# Fitting a nanobody to a nucleotidyltransferase domain

The surface covered by this nanobody comprised a helical face, a short strand, and a neighbouring stretch of loops and helices. It belonged to a polymerase beta nucleotidyltransferase domain-containing protein from Pseudomonadota.

Target sequence: MSEQQLALIHNILATWLPAHEVRLFGSRARGTSKPYSDLDLVIMGETPTTLTTMGQLHEAFANSDLPWRVDLVDWASTSPDFRAHIANHSVQLPTPKTL

Starting nanobody: QVQLVESGGGLVQAGGSLRLSCAASGRTDSIGEMGWFRQAPGKERESVAAISLKDGSTHYADSVKGRFTISRDNSKNTVYLQMNSLKPEDTAVYYCAAVGHYGEGGSPTRLYWGQGTQVTVSS

Predicted complex (target, then binder):
């Protein structure tokens, strides 16, 4: 990911999820990603994300210049078995340089 | 997974009413919230109304408060949008949407969309 792409991701997340940690999972977390692999994000925290917020995030990413599909999973809304999977297979989303 | 099917769209005169329905099928036991978004030509999709399937709490966009009512069928995973006092600016494709309480492993997203139903309000 470029610094501009990473900054764009963080700006979208800061707008709609200011109180949540967001982590990478999937192929980008496993180190098996291709240049055009999906961006798989998990929204951490104990409060489930609302339908309105999830829809706004989906639209913000879809209208962005990012070249990948962005898949969002809400950790608070997943099953206990899937939570364990995320805990063992997610990594911190890289932080861009401050501009 | 979850499939959402909208119905009830159509053409109506300003001041009129329409009732939209959205039926959810598939793994519906994981749905925590359902609602409606709309997209007018040349505009971004916007939230209209939502209802929690857990406690029945509702949310409305300011532009539709007092005119639209979201409700659910207790025996089915179906939600309704009663649209009263319709205005030409309500013209849009209306999309049913749902979010899960327990997402599926490996699924690309927990947000589900219907195909949309056209609502046209003539002056």
């Amino acid at each position: 990911m470029s610094e501009q792409q990473l900054a764009l991701i963080h700006n979208i997340l800061a707008t709609w999820l200011p109180a949540h940690e967001v982590r990478l999972f999937g192929s980008r977390a496993r180190g098996t990603s291709k240049p055009y692999s999906d961006l798989d994000l998990v929204i951490m925290g104990e409060t489930p994300t609302t339908l309105t917020t999830m829809g706004q995030l989906h639209e913000a990413f879809a209208n962005s210049d990012l070249p990948w599909r962005v898949d969002l999973v809400d950790w608070a809304s997943t099953s206990p078995d899937f939570r364990a999977h995320i805990a063992n297979h997610s990594v911190q989303l890289p932080t861009p340089k401050t501009l | 997974q979850v499939q959402l099917v909208e119905s009830g769209g159509g053409l109506v005169q300003a001041g009129g009413s329409l009732r939209l329905s959205c039926a959810a099928s598939g793994r519906t036991d994981s749905i925590g919230e359902m609602g409606w978004f709309r997209q007018a030509p040349g505009k971004e999709r916007e939230s209209v109304a939502a209802i929690s399937l857990k406690d029945g709490s509702t949310h409305y966009a300011d532009s539709v408060k007092g005119r639209f009512t979201i409700s659910r069928d207790n025996s089915k995973n179906t939600v309704y949008l009663q649209m009263n006092s319709l205005k030409p600016e309500d013209t849009a494709v209306y999309y049913c949407a749902a979010v899960g309480h327990y997402g599926e492993g490996g699924s690309p997203t927990r947000l589900y969309w219907g195909q949309g139903t056209q609502v046209t309000v003539s002056s």

The structures and binding effects described here are plausible, but all were computed rather than measured. Numbering runs sequentially along each chain, without an antibody scheme.

At the start, the nanobody's Glu33, Phe37, Ala97 and Val99 surrounded target Leu51. Along the same target helix, Thr52 hydrogen-bonded to framework Ser47, Gly55 lay against framework Trp113, and Glu59 formed a salt bridge with framework Arg45. Each variant was made from, and compared with, the best design so far, called the working design.

## 1. Histidine 101 to proline and tyrosine 102 to aspartate

In CDR3, His101 grazed target Ser77, and Tyr102 shared a backbone hydrogen bond with that serine. The double swap ranked lower. No reliable pose emerged, and neither change could be blamed individually.

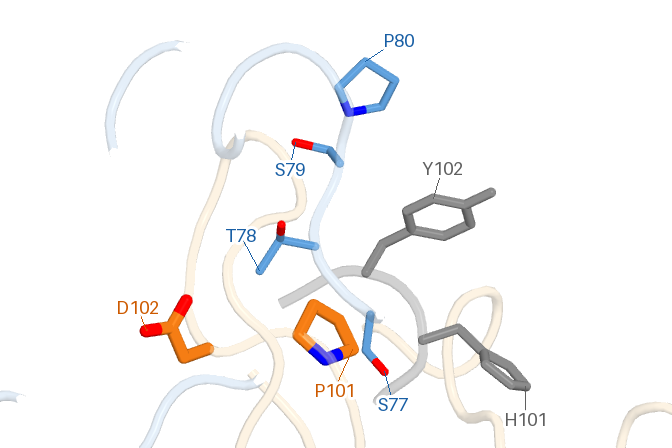
Histidine 101 to proline and tyrosine 102 to aspartate, overlaid on the earlier pose, with old side chains gray, new ones orange and target Ser77 to Pro80 blue. Only one of the repeated predictions is pictured each time, with dashes for its possible hydrogen bonds; only those that persist from model to model count as bonds in the text.

## 2. Glycine 35 to alanine

Gly35, in CDR1, lay just within reach of target Leu51. Predicted binding was far weaker with alanine, and the complex could not be modelled confidently. Even a methyl group may have crowded the space that received the leucine.

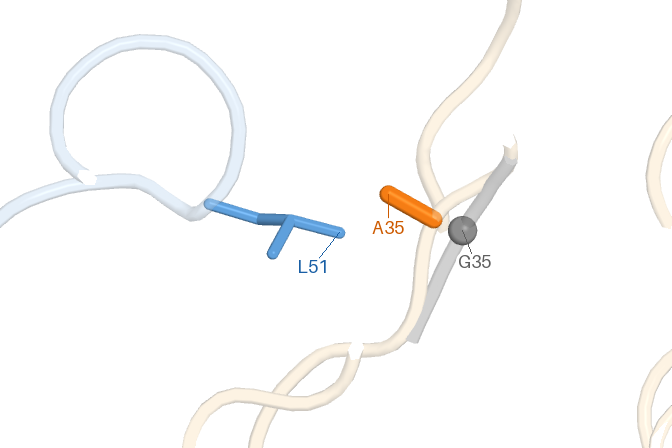
Glycine 35 to alanine, overlaid on the earlier pose beside target Leu51.

## 3. Tyrosine 102 to aspartate

Tyr102, backbone-bonded to target Ser77, was now changed alone. The swap was predicted to be neutral and was not kept. Asp102 held no steady contact, while binder Pro108 gained one with target Phe82. This suggested that the first variant had suffered from Pro101, alone or in combination.

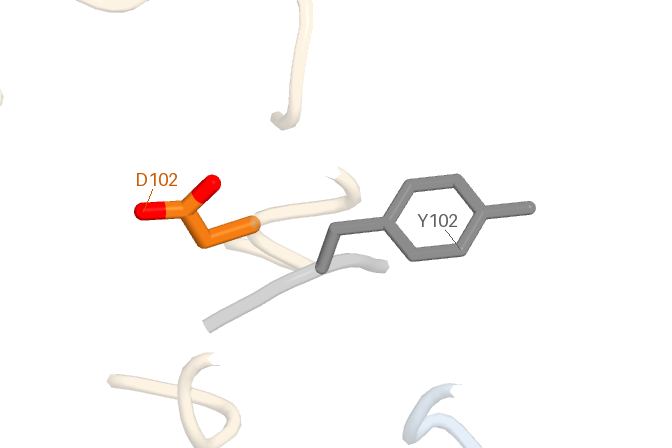
Tyrosine 102 to aspartate, with the old binder overlaid on the new pose.

## 4. Valine 99 to leucine

Val99, in CDR3, rested against target Leu51. Leucine gave stronger predicted binding and entered the working design. It kept that contact and added target Thr50 and Met54, probably because the longer nonpolar side chain filled space that valine could not reach.

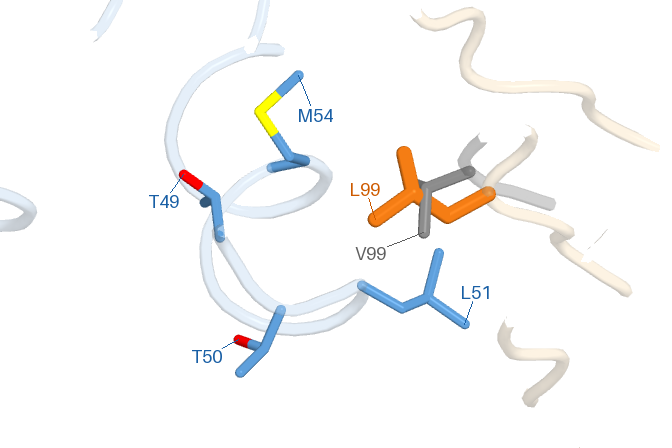
Valine 99 to leucine beside target Thr50, Leu51 and Met54.

## 5. Leucine 111 to threonine

Leu111, late in CDR3, leaned on target His58. The variant ranked lower, although threonine retained the contact and added a hydrogen bond to the histidine. Lost nonpolar bulk may have mattered, as may repulsion from binder Arg110 approaching target Arg69.

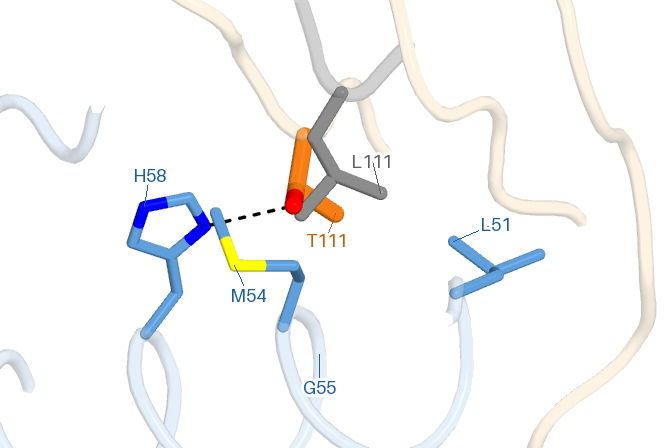
Leucine 111 to threonine near target Met54 and His58.

## 6. Leucine 111 to tyrosine

The same leucine, against target His58, was exchanged for an aromatic residue. This was predicted to be strongly deleterious, and no dependable pose resulted. Together with the threonine result, it suggested a preference for a medium-sized aliphatic side chain.

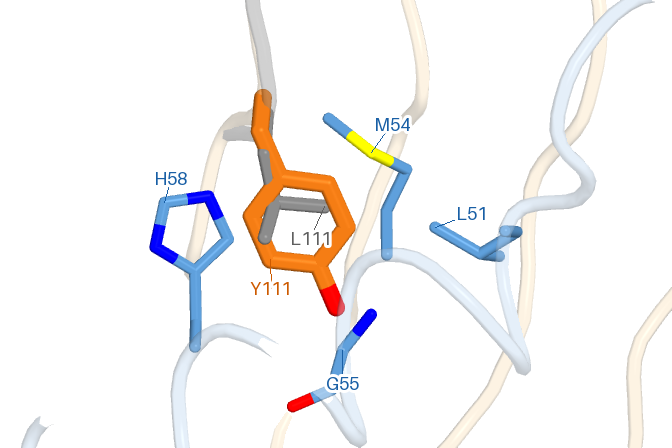
Leucine 111 to tyrosine near target Met54, Gly55 and His58.

## 7. Proline 108 to alanine

Pro108, in CDR3, contacted target Val73 and Phe82. Alanine ranked higher and was carried forward, despite making no steady contact itself. Binder Gly105 gained a backbone hydrogen bond with target Ser79, and binder Ser107 met target Phe82, while binder Tyr102 left target Thr78. Removing proline's ring probably let the loop settle differently.

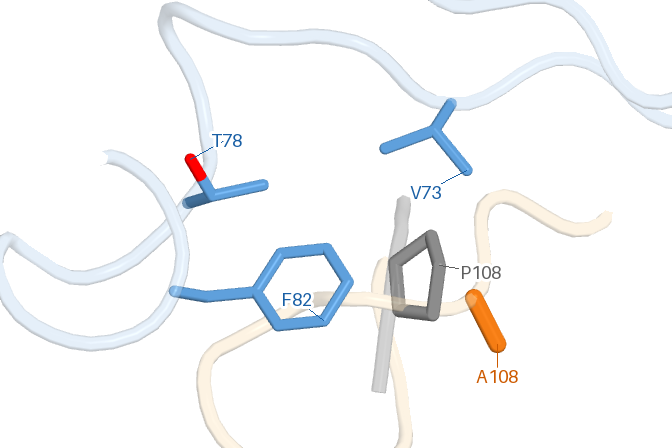
Proline 108 to alanine beside target Val73, Thr78 and Phe82.

## 8. Serine 107 to glycine and threonine 109 to leucine

In CDR3, Ser107 lay against target Phe82, and Thr109 hydrogen-bonded to the backbone of target Asp74. The pair was predicted to be beneficial, and both swaps were kept.

Gly107 and Leu109 made backbone hydrogen bonds with the target strand, at Asp74 and Leu72 respectively. Leu109 also nestled against target Thr49, Met54, Leu72 and Asp74. Elsewhere, binder Glu104 reached target Phe82, and binder Leu111 reached target Met54. Strand pairing and added packing plausibly explained the gain, though neither swap was tested alone.

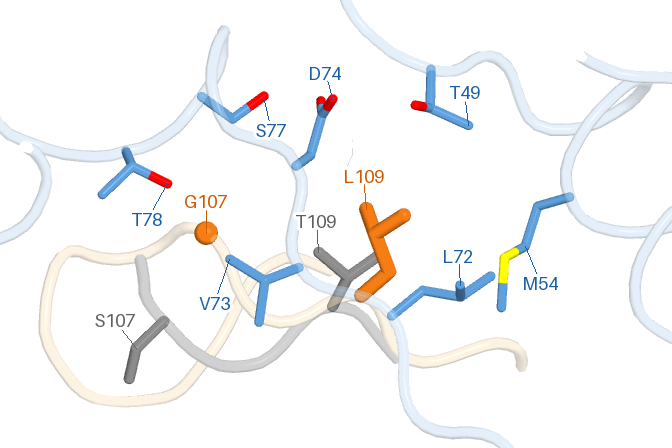
Serine 107 to glycine and threonine 109 to leucine beside target Met54, Leu72 and Asp74.

## 9. Leucine 99 to tyrosine

Binder Leu99 touched target Thr50, Leu51 and Met54. With tyrosine, predicted binding was much weaker. The new residue additionally reached target Thr49 and hydrogen-bonded to target Asp74, but CDR3 lost hydrogen bonds to target Ser77 and Ser79. Accommodating the ring may have displaced the loop, at a cost the extra contacts could not repay.

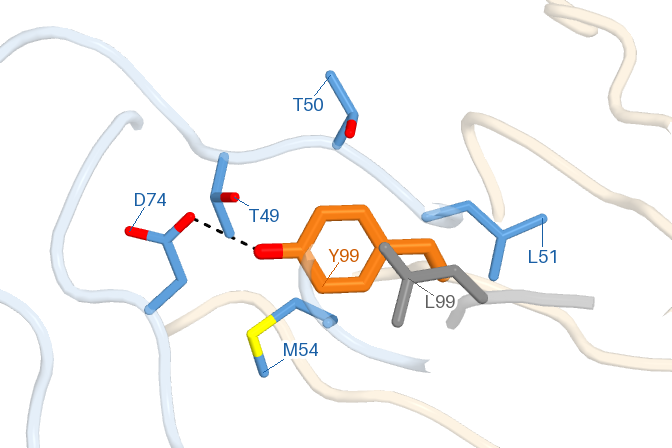
Leucine 99 to tyrosine among target Thr49, Leu51, Met54 and Asp74.

## 10. Alanine 108 to valine

Binder Ala108 only brushed target Leu72 and Val73. Valine ranked about the same, so alanine stayed. The branched side chain engaged those residues no further. The salt bridge from binder Arg45 to target Glu59 disappeared, with no evident local cause.

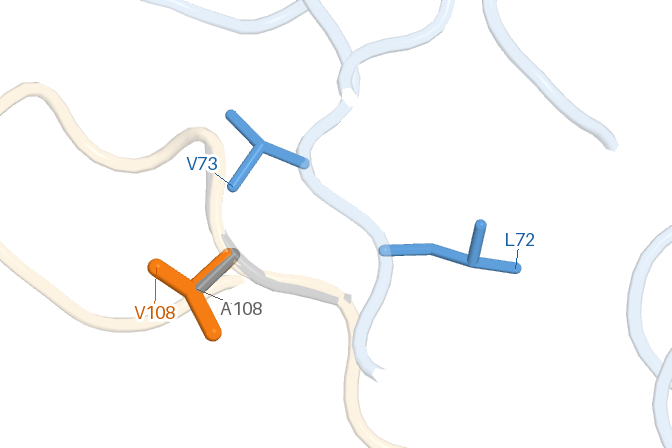
Alanine 108 to valine near target Leu72 and Val73.

## 11. Glutamate 104 to tyrosine

Glu104, in CDR3, rested on target Phe82. Predicted binding became stronger, and tyrosine joined the working design. Its ring contacted target Phe25, Val73, Phe82 and Ile86, a hydrophobic cluster presumably better suited to an aromatic group than to a carboxylate.

The loop's hydrogen bonds also changed hands. Target Ser79 now paired with the backbone of binder Tyr104 instead of Gly105, and target Ser77 bonded to binder Gly107 instead of His101.

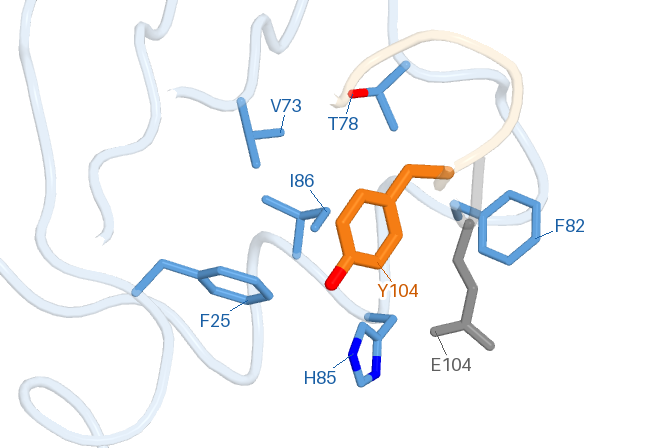
Glutamate 104 to tyrosine among target Phe25, Val73, Phe82 and Ile86.

## 12. Glycine 107 to serine

Binder Gly107 made backbone hydrogen bonds with target Asp74 and Ser77. Restoring serine was predicted to be deleterious. It touched target Thr78 and kept the Asp74 bond but lost the one to Ser77, while binder Tyr104 lost its bond to target Ser79 and its contact with target Ile86. Even a small side chain apparently disturbed the loop's fit.

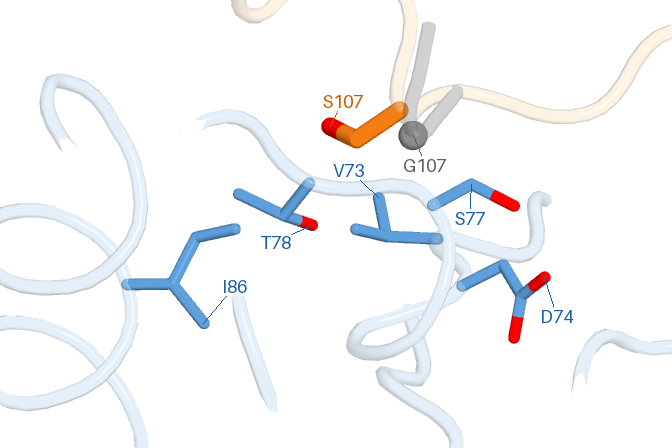
Glycine 107 to serine beside target Asp74, Ser77 and Thr78.

## 13. Glycine 106 to threonine

Gly106, in CDR3, made only glancing contact with target Ser77. The threonine variant ranked lower. Thr106 met target Phe82 and the loop regained some earlier hydrogen bonds, but binder Tyr104 lost its packing against target Phe25 and Val73 and its bond to target Ser79. Threonine may have competed with the tyrosine for the cluster.

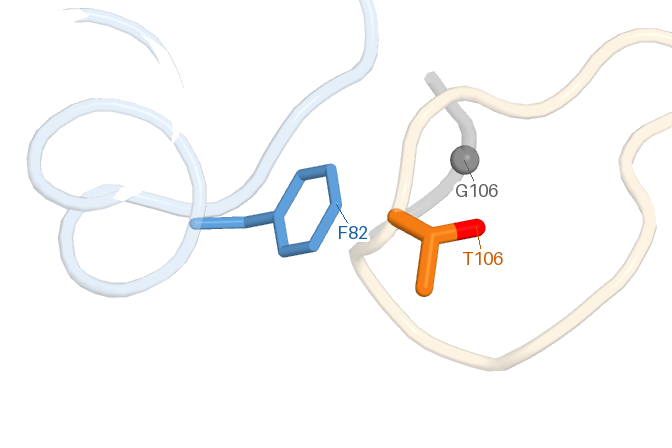
Glycine 106 to threonine near target Phe82, with the old binder overlaid on the new pose.

## 14. Glycine 107 to tyrosine

Binder Gly107, backbone-bonded to target Asp74 and Ser77, was given an aromatic side chain. Predicted binding was far weaker. Tyr107 contacted target Thr78, Ser79 and Phe82 and hydrogen-bonded to that serine, but both of glycine's bonds vanished and binder Tyr104 lost part of its hold. The bulk probably pushed the loop off the strand.

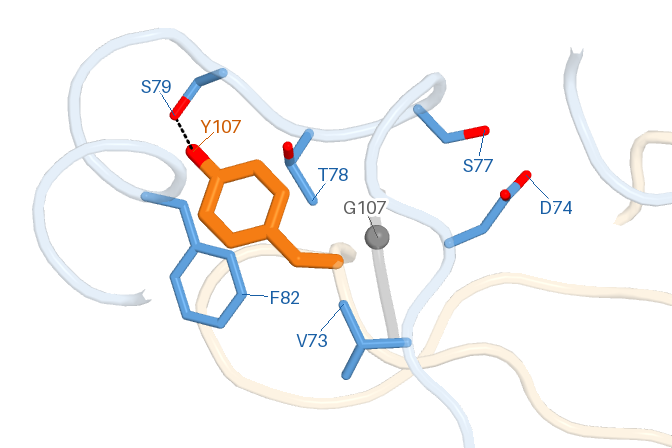
Glycine 107 to tyrosine beside target Thr78, Ser79 and Phe82.

## 15. Leucine 99 to tryptophan and glycine 107 to arginine

Binder Leu99 sat against target Leu51 and Met54, while binder Gly107 bonded to target Asp74 and Ser77. The combination ranked far lower and could not be placed reliably. Crowding at either site would fit the earlier variants, but the effects could not be separated.

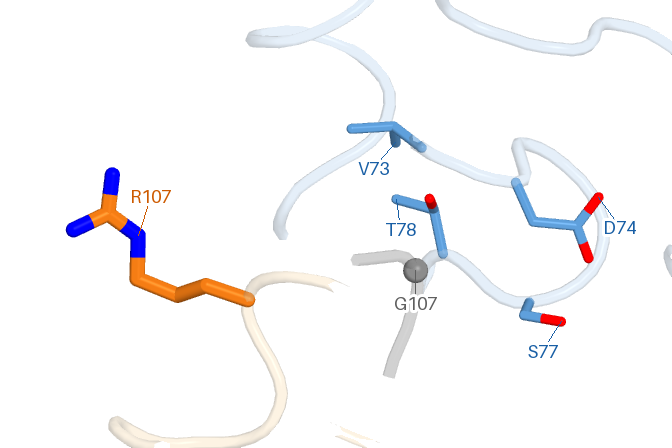
Glycine 107 to arginine, overlaid on the earlier pose near target Asp74 and Ser77.

## 16. Glycine 105 to arginine

Gly105, in CDR3, skimmed target Ser77, Ser79 and Phe82. Arginine was predicted to be strongly deleterious. It lay against target Phe82, but the loop lost its backbone bonds to both serines, and binder Tyr104 left target Ile86. Glycine may have permitted a turn that supported those neighbouring contacts.

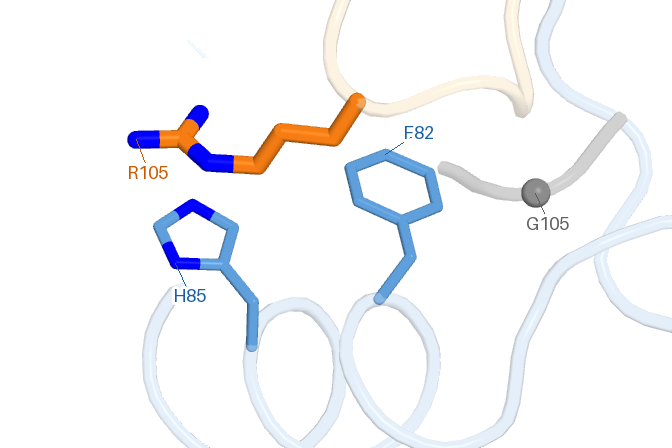
Glycine 105 to arginine near target Phe82 and His85, with the old binder overlaid on the new pose.

## 17. Alanine 108 to methionine

Binder Ala108 still had only marginal contact with target Leu72 and Val73. Methionine left predicted binding essentially unchanged and was not adopted. Like valine, it scarcely touched them, suggesting that this side chain pointed away from the interface.

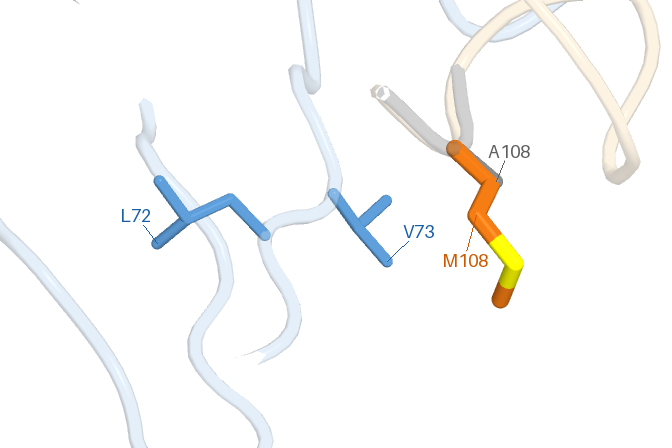
Alanine 108 to methionine near target Leu72 and Val73.

## The final design and what the target wants

The best design was variant 11: QVQLVESGGGLVQAGGSLRLSCAASGRTDSIGEMGWFRQAPGKERESVAAISLKDGSTHYADSVKGRFTISRDNSKNTVYLQMNSLKPEDTAVYYCAALGHYGYGGGALRLYWGQGTQVTVSS

It ranked far higher than the start and had a confidently predicted interface. All its swaps lay in CDR3: valine 99 to leucine, glutamate 104 to tyrosine, serine 107 to glycine, proline 108 to alanine, and threonine 109 to leucine.

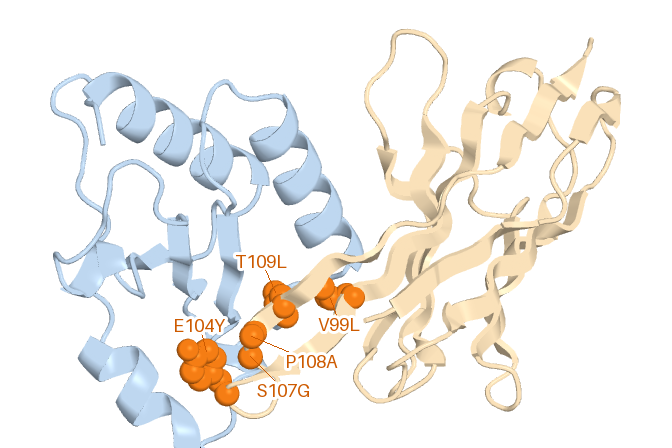
The final complex, with the target pale blue, the binder pale orange and side chains that differ from the start as orange spheres.

On the target helix, the favored designs retained the nanobody's original contacts through Glu33, Phe37, Arg45, Ser47, Ala97 and Trp113. The predictions favored leucines at binder positions 99, 109 and 111, gathered around target Met54, although Leu109 was never tested alone. They also favored an aromatic residue at binder position 104 for the cluster around target Phe82, and a CDR3 backbone able to hydrogen-bond with target Leu72, Asp74, Ser77 and Ser79.

Within the binder, position 108 accepted alanine, valine or methionine, with alanine preferred to proline. The predictions argued against large aromatics at 99 and 111, threonine at 111, and replacing the glycines at 35, 105, 106 and 107. Overall, they favored added bulk only where it reached nonpolar surface while leaving the loop's backbone paired with the target.